A surface that combines exposed strands, a polar loop and a highly charged helix poses a mixed chemical problem: a binder must cover the nonpolar patches while providing for the polar groups between them. Such a site occurs on the HicB-like antitoxin of toxin-antitoxin system domain-containing protein from Methanotrichaceae, the target of the 78-residue, two-helix minibinder examined here. All structures and effects on binding described below were predicted computationally, and none is an experimental result.

The target sequence was: MKLNLTAEIWEGDRSYISKCPELGISSIGATPEEALGRLEEAAWFYLEDAESRGVLGDVESAAISPHKFATRIELVR

The starting binder was: DIRAQLIAKLNYLTNKVDGLNFVDFDLKDRLEEAIEKEGPDSPRAKELRKQIKEVSDEIAVLVEEAEDTFDALRAVSQ

A model of the two together, with the target as the first chain:
């Protein structure tokens, strides 16, 4: 099965944080490329763990659900 | 399971770093303002530099722990 996932990259003080919202996982690296590569590895490990626990189908279905929405909220201080 | 525990630990550590990065950026912004308004050797600028160093040191420790956690995850996933 082909699984297309989102990778978000955040620049920090001495590192880059990568996040995959569909799987709820994250990783960290010294460069954007390292953070992304580690996120891909972590995604594979996560899916393999989900398969070993018998929940891979549920995880994949949740990751590609068309019922997801994104919006913005405004906080005024 | 050890693999699930390591994934959870990695998520925890990266979330901590993410939060501290926000604090670090905020403190640096405040430091620039203090330098401009009060001078680079003002009491406020000195206090902000101390706080930035403390946050930066904590980030470095957590980043190192996250590196170790990822290496462990890679090793047990062979």
């Amino acid at each position: 099965m082909k699984l297309n996932l989102t990778a978000e990259i955040w620049e920090g003080d001495r590192s880059y944080i990568s996040k995959c919202p569909e799987l709820g996982i994250s990783s960290i690296g010294a460069t954007p490329e390292e953070a992304l590569g580690r996120l891909e590895e972590a995604a594979w490990f996560y899916l393999e763990d989900a398969e070993s626990r018998g929940v891979l189908g549920d995880v994949e279905s949740a990751a590609i659900s068309p019922h997801k929405f994104a919006t913005r909220i405004e906080l005024v201080r | 399971d050890i693999r699930a525990q390591l994934i959870a630990k990695l998520n925890y550590l990266t979330n901590k770093v993410d939060g501290l990065n926000f604090v670090d950026f905020d403190l640096k912004d405040r430091l620039e303002e203090a330098i401009e308004k009060e001078g680079p050797d003002s009491p406020r600028a000195k206090e902000l530099r101390k706080q930035i160093k403390e946050v930066s040191d904590e980030i470095a420790v957590l980043v190192e722990e996250a590196e170790d956690t990822f290496d462990a995850l890679r090793a047990v996933s062979q």

Each candidate was made from the running best and compared with it, beginning with the starting binder.

The first candidate carried T14V. In the binder's first helix, Thr14 had hydrogen-bonded to target Ser26 and lain against the strand from Ser26 to Ile28. The swap was predicted to boost binding and was carried forward. Valine gave up the hydrogen bond but kept the strand packing and added target Ile17, while binder Asn15 and Asp18 gained hydrogen bonds to target Lys19 and Trp10, respectively. Valine resembles threonine with a methyl in place of the hydroxyl, which probably suited a position between two isoleucines.

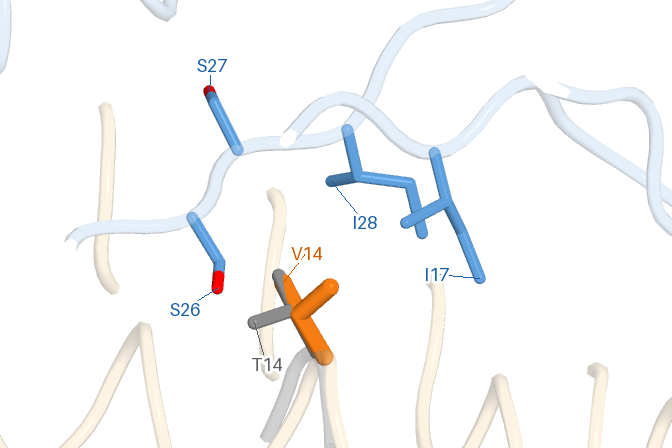
T14V beside target Ile17, Ser26, Ser27 and Ile28, with the old side chain in gray, the new one in orange and target residues in blue. Throughout, dashed lines are the polar contacts of just the one model drawn; only those that persist from model to model count as bonds in the text.

D1S altered the binder's N-terminus, where Asp1 had sat near target Asp49. A boost in binding was predicted, and this candidate became the running best. Ser1 formed a hydrogen bond to Asp49, so the likely benefit was the replacement of repulsion between two carboxylates with a favorable polar contact.

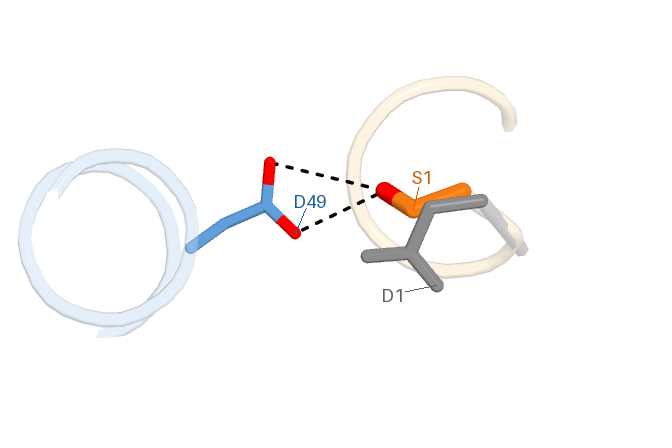
D1S beside target Asp49.

In N21D, the residue replaced was Asn21 of the first helix, which had rested on target Gly12 and hydrogen-bonded to the backbone of Asp13 in the same loop. Predicted binding was essentially unchanged, and asparagine stayed. Aspartate preserved both contacts, suggesting that a short polar side chain of this shape served whether or not it was charged.

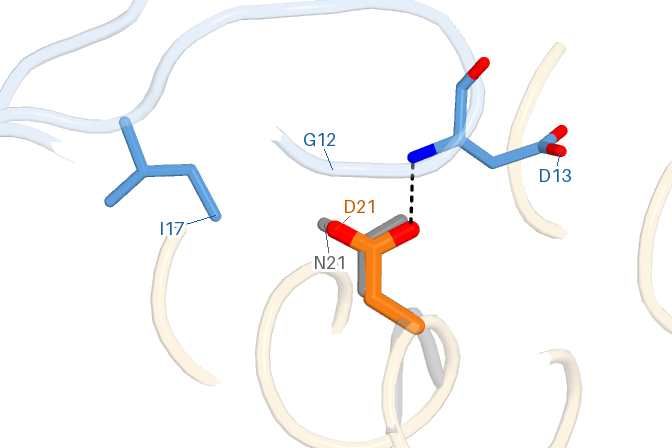
N21D with target Gly12, Asp13 and Ile17.

V63Y/F70N changed the second helix, where Val63 had only grazed target Ser15 and Ile28, and Phe70 had lain against target Arg38 and Glu41. The pair was predicted to diminish binding and was set aside. Tyr63 made fuller contact with Ser15 and Ile28, but Asn70 reached only Arg38. Losing the broad nonpolar ring at position 70 may have outweighed the added packing, although the two swaps were not tested separately.

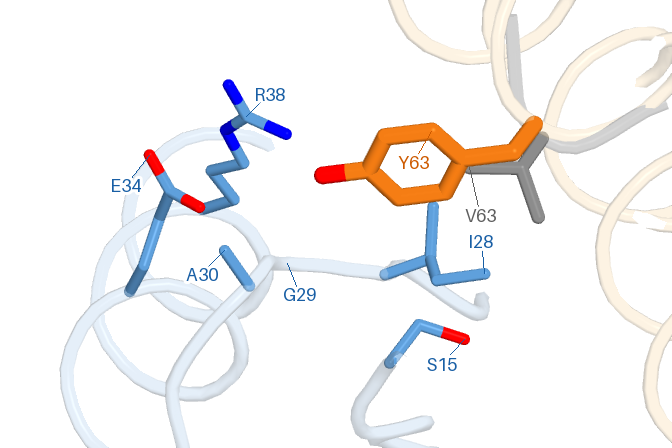
V63Y with target Ser15, Ile28, Gly29, Ala30, Glu34 and Arg38.

The next candidate, A4Y/V14Q, replaced binder Ala4, at the fringe of target Asp49, and Val14, seated against target Ile17 and the Ser26 to Ile28 strand. It was predicted to diminish binding severely and was dropped. No reliable bound arrangement emerged, so new contacts could not be assigned. A longer, polar glutamine may have fitted poorly into the valine's space, but the bulky tyrosine could also have contributed.

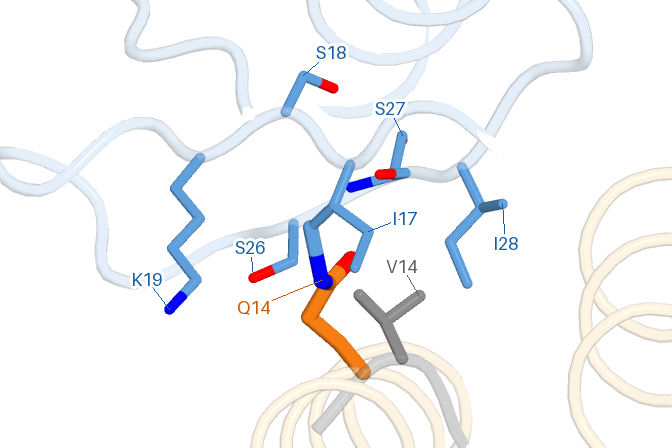
V14Q among target Ile17, Lys19 and Ser26 to Ile28.

F70D placed an acid where binder Phe70 had covered target Arg38 and Glu41. This single swap greatly diminished predicted binding and was not kept. The binder could no longer be placed on the target with confidence. Although aspartate might have paired with Arg38, it would also have approached the like charge of Glu41 and left the aliphatic stems of both residues uncovered, a plausible source of the loss.

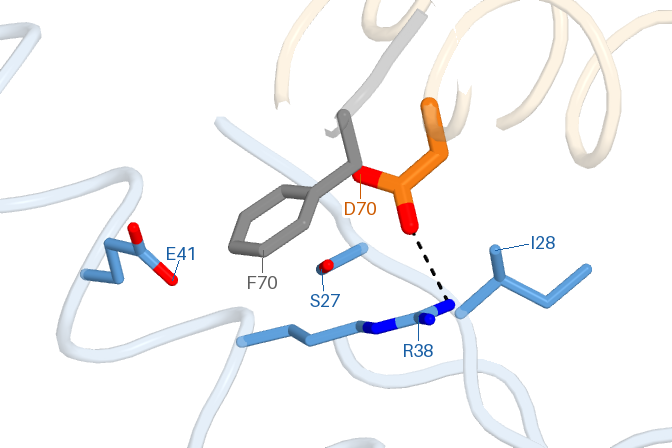
F70D with target Ser27, Ile28, Arg38 and Glu41.

N21Q added one methylene to the binder amide that had touched target Gly12 and bonded to the Asp13 backbone. The change was predicted to diminish binding, so Asn21 remained. Gln21 hydrogen-bonded to target Ser15 instead, and binder Asp24 lost its packing against Asp13. The functional group was the same, but the extra length apparently put it out of register with the loop.

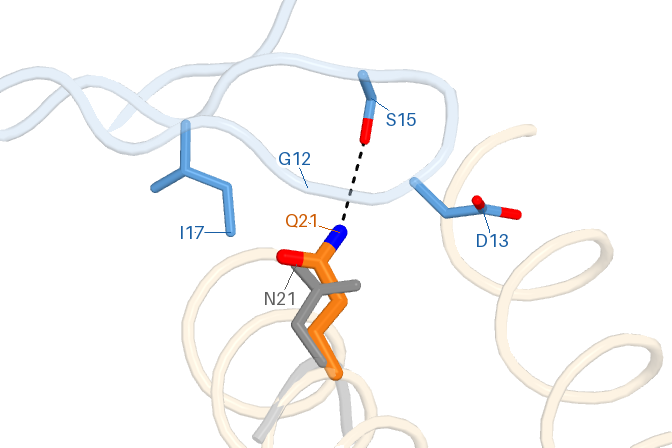
N21Q with target Gly12, Asp13, Ser15 and Ile17.

R3K exchanged one base for another early in the first helix, where Arg3 had leaned on target Asp49 and formed a salt bridge with it. The prediction showed no appreciable effect on binding, and arginine was retained. Lys3 still touched Asp49 but paired with target Glu48. The adjacent acids seemed able to accommodate either positive side chain.

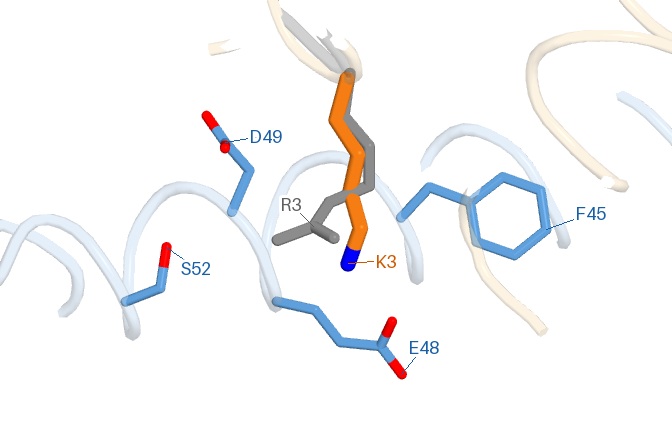
R3K near target Phe45, Glu48, Asp49 and Ser52.

N15E introduced a charge at binder Asn15, a hydrogen-bond partner of target Lys19. Modelled binding held level, leaving the running best as it was. Glu15 made a salt bridge with the same lysine. Charged groups are costly to withdraw from water, which may explain why the ion pair offered no advantage over the neutral bond.

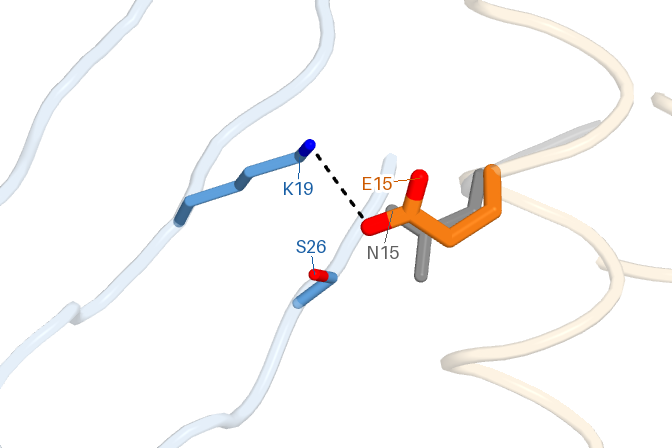
N15E with target Lys19 and Ser26.

With F70I, a branched aliphatic group replaced the binder ring that had rested on target Arg38 and Glu41. Binding was predicted to stay about the same, and the swap was not adopted. Ile70 contacted only Arg38, while binder Arg74 settled against Glu41 and contacts along the target strand shifted. Set beside the aspartate result, this suggested that nonpolar bulk mattered more here than aromaticity.

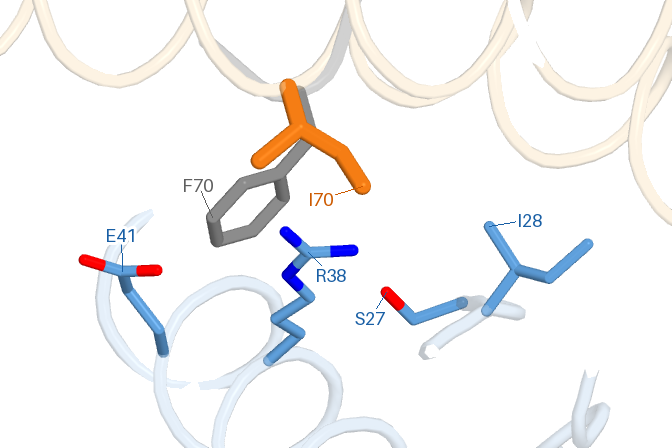
F70I with target Ser27, Ile28, Arg38 and Glu41.

L10Q/N21H combined two swaps in the first helix. Leu10 had lightly brushed target Ser26 and Ser27, and Asn21 had held the target loop at Gly12 and Asp13. Together they were predicted to diminish binding, and neither was kept. Gln10 remained marginal, whereas His21 lay against target Gly12 and Ile17 and bonded to Ser15 in place of the Asp13 backbone. The resemblance to N21Q pointed toward the lost backbone bond, without excluding a cost from Gln10.

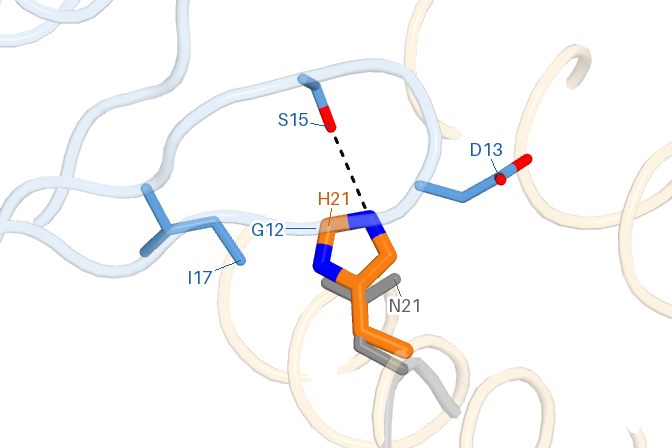
N21H with target Gly12, Asp13, Ser15 and Ile17.

F25W/A60I/F70I involved three binder residues: Phe25 had touched target Gly12, Ala60 target Arg14, and Phe70 target Arg38 and Glu41. The combination neither boosted nor diminished predicted binding appreciably, so the running best stood. Trp25 found no stable partner, Ile60 stayed on Arg14, and Ile70 again kept only Arg38. The added bulk at positions 25 and 60 thus reached no new target residue, though opposing effects could have cancelled.

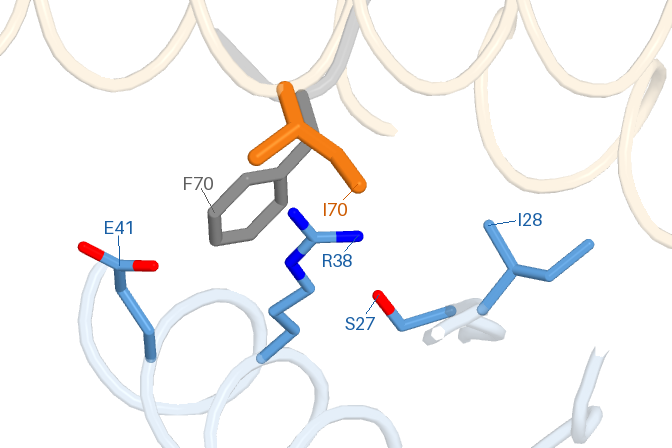
F70I, from F25W/A60I/F70I, with target Ser27, Ile28, Arg38 and Glu41.

V14Q/E67L changed one residue in each binder helix. Val14 had nestled against the target strands, while Glu67 had formed a salt bridge with target Arg38 close to the like charge of Glu34. Predicted binding was sharply diminished, and the candidate was discarded. The modelled complex was too uncertain for contacts to be read. Both candidates containing Gln14 had now fared very badly, which implicated that swap, although it was never isolated.

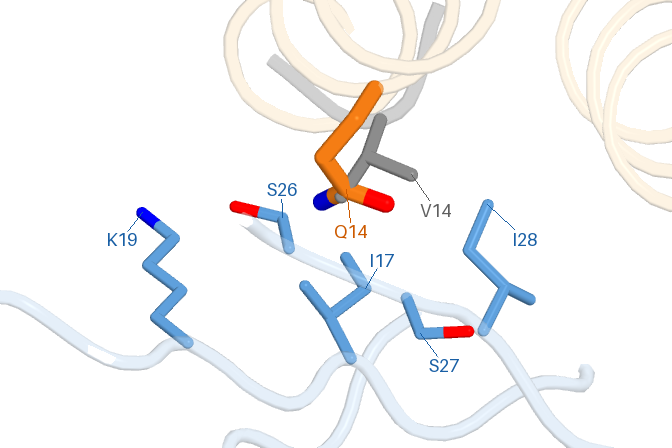
V14Q, from V14Q/E67L, with target Ile17, Lys19 and Ser26 to Ile28.

A60Q lengthened Ala60, a second-helix residue in contact with target Arg14. It made little difference to predicted binding and was not carried forward. Gln60 lay against the same arginine without adding a hydrogen bond. Since isoleucine had also been accommodated, this position appeared fairly indifferent to its side chain.

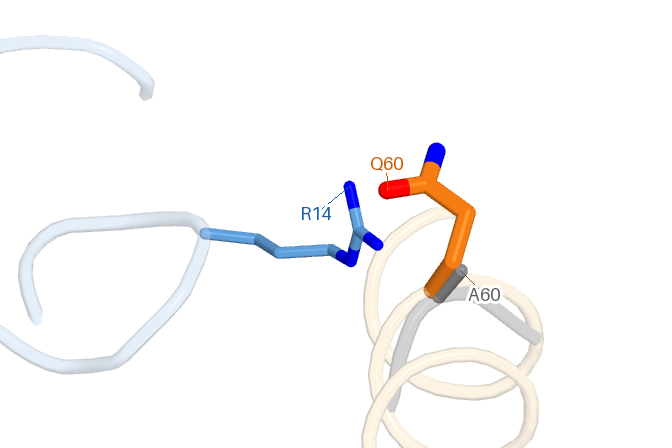
A60Q beside target Arg14.

D24A/E67I removed two acids from the binder. Asp24 had pressed against target Asp13, and Glu67 had paired with target Arg38 while lying near Glu34. This candidate was predicted to boost binding and became the running best. Ala24 still touched Asp13, now joined by binder Phe25 and Ile59, and Ile67 rested against Arg38. Relief of charge repulsion at both sites probably more than repaid the lost salt bridge, but the share of each swap was unresolved.

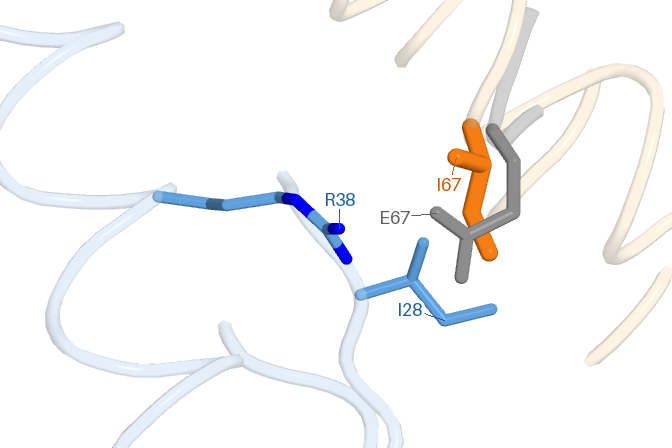
E67I with target Ile28 and Arg38.

N21L substituted a hydrocarbon of similar size for binder Asn21, which had still been touching target Gly12 and bonding to the Asp13 backbone. The swap was predicted to diminish binding by a wide margin and was rejected. Leu21 touched both loop residues but could not hydrogen-bond, and binder Asp18 and Ala24 lost contact with target Trp10 and Asp13, respectively. Of the replacements at position 21, only aspartate had kept both the backbone bond and the predicted binding, suggesting that this bond anchored the loop.

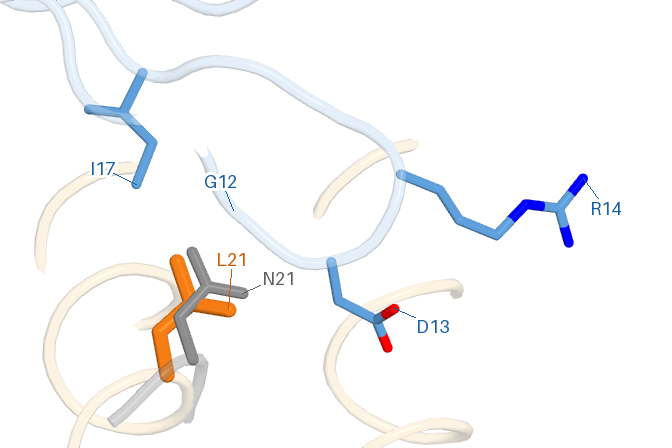
N21L with target Gly12, Asp13, Arg14 and Ile17.

F25H/F70Q made two binder phenylalanines more polar. Phe25 had covered target Gly12 and Asp13, and Phe70 had spanned target Arg38, Glu41 and Phe45. Diminished binding was predicted, so both phenylalanines stayed. His25 had no persistent contact, while Gln70 kept Arg38 and bonded to the backbone of target Ile28 but left Glu41 and Phe45. The new bond, even with an added salt bridge from binder Asp71 to Arg38, apparently failed to make up for lost packing at one or both positions.

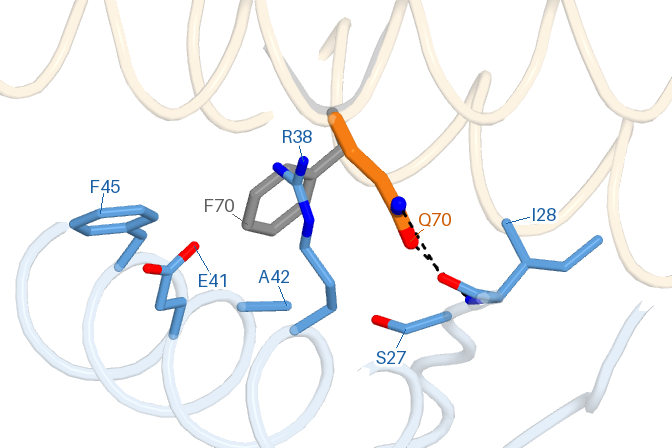
F70Q with target Ile28, Arg38, Glu41 and Phe45.

A4L/V17M/V63F enlarged three nonpolar binder residues. Ala4 had scarcely reached target Asp49, Val17 had skimmed target Ser15, Ile17 and Ile28, and Val63 had rested on Ser15 and Ile28. The set was predicted to boost binding and was adopted. Leu4 lay against Tyr46, Asp49 and Arg53 of the target helix, Met17 settled on Ile28, and Phe63 extended across target Ser15, Ile28, Gly29 and Ala30. Larger side chains probably filled space left open at the interface, though no single swap could be credited.

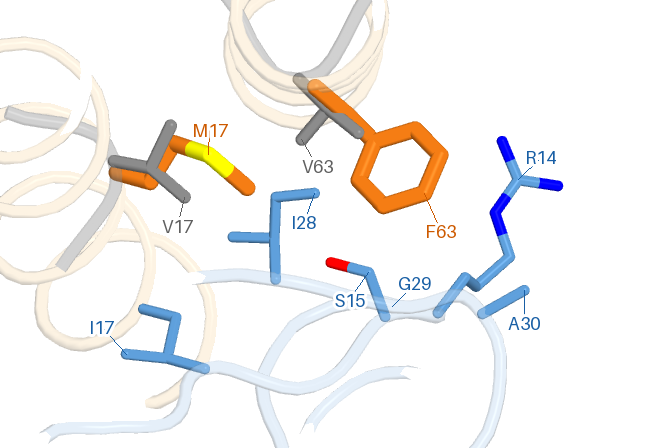
V63F and V17M with target Arg14, Ser15, Ile17 and Ile28 to Ala30.

That candidate was the best overall. It differed from the start by D1S/A4L/T14V/V17M/D24A/V63F/E67I, a combination predicted to boost binding greatly, and its interface was modelled with confidence.

Its sequence was: SIRLQLIAKLNYLVNKMDGLNFVAFDLKDRLEEAIEKEGPDSPRAKELRKQIKEVSDEIAVLFEEAIDTFDALRAVSQ

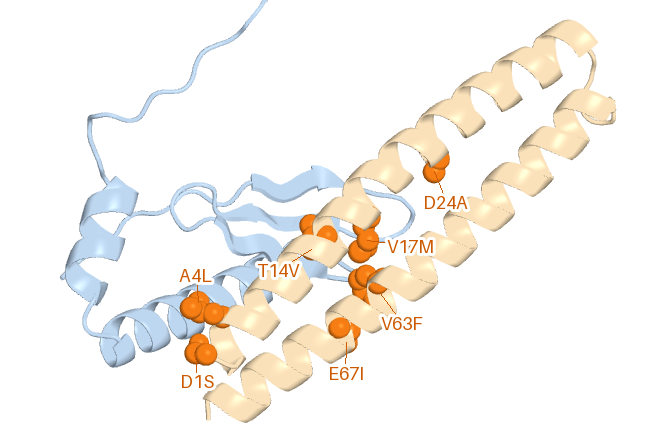
The whole final complex, with the target in pale blue, the binder in pale orange and side chains that differ from the start as orange spheres.

Taken together, the predictions favored nonpolar cover over the target strands, with a compact valine at binder position 14 and, as a group, Met17, Phe63 and Ile67 around target Ile28. Along the target helix they favored a substantial hydrophobic residue at binder position 70, either phenylalanine or isoleucine. In the best design, binder Leu4 and Ile7 also covered target Tyr46, and binder Leu73 covered target Phe45, although positions 7 and 73 were never varied.

Around this core, the predictions favored asparagine or aspartate at binder position 21 to bond with the target Asp13 backbone, and serine at position 1 with either arginine or lysine at position 3 opposite target Glu48 and Asp49. Binder Asn11, Asp18, Lys28 and Arg74 supplied further polar contacts whose importance went untested. The predictions weighed against longer or nonpolar residues at position 21, aspartate at position 70 and, less certainly, amides at positions 14 and 70. They also generally favored removing binder acids that faced the target's own, even where a salt bridge was given up in the exchange.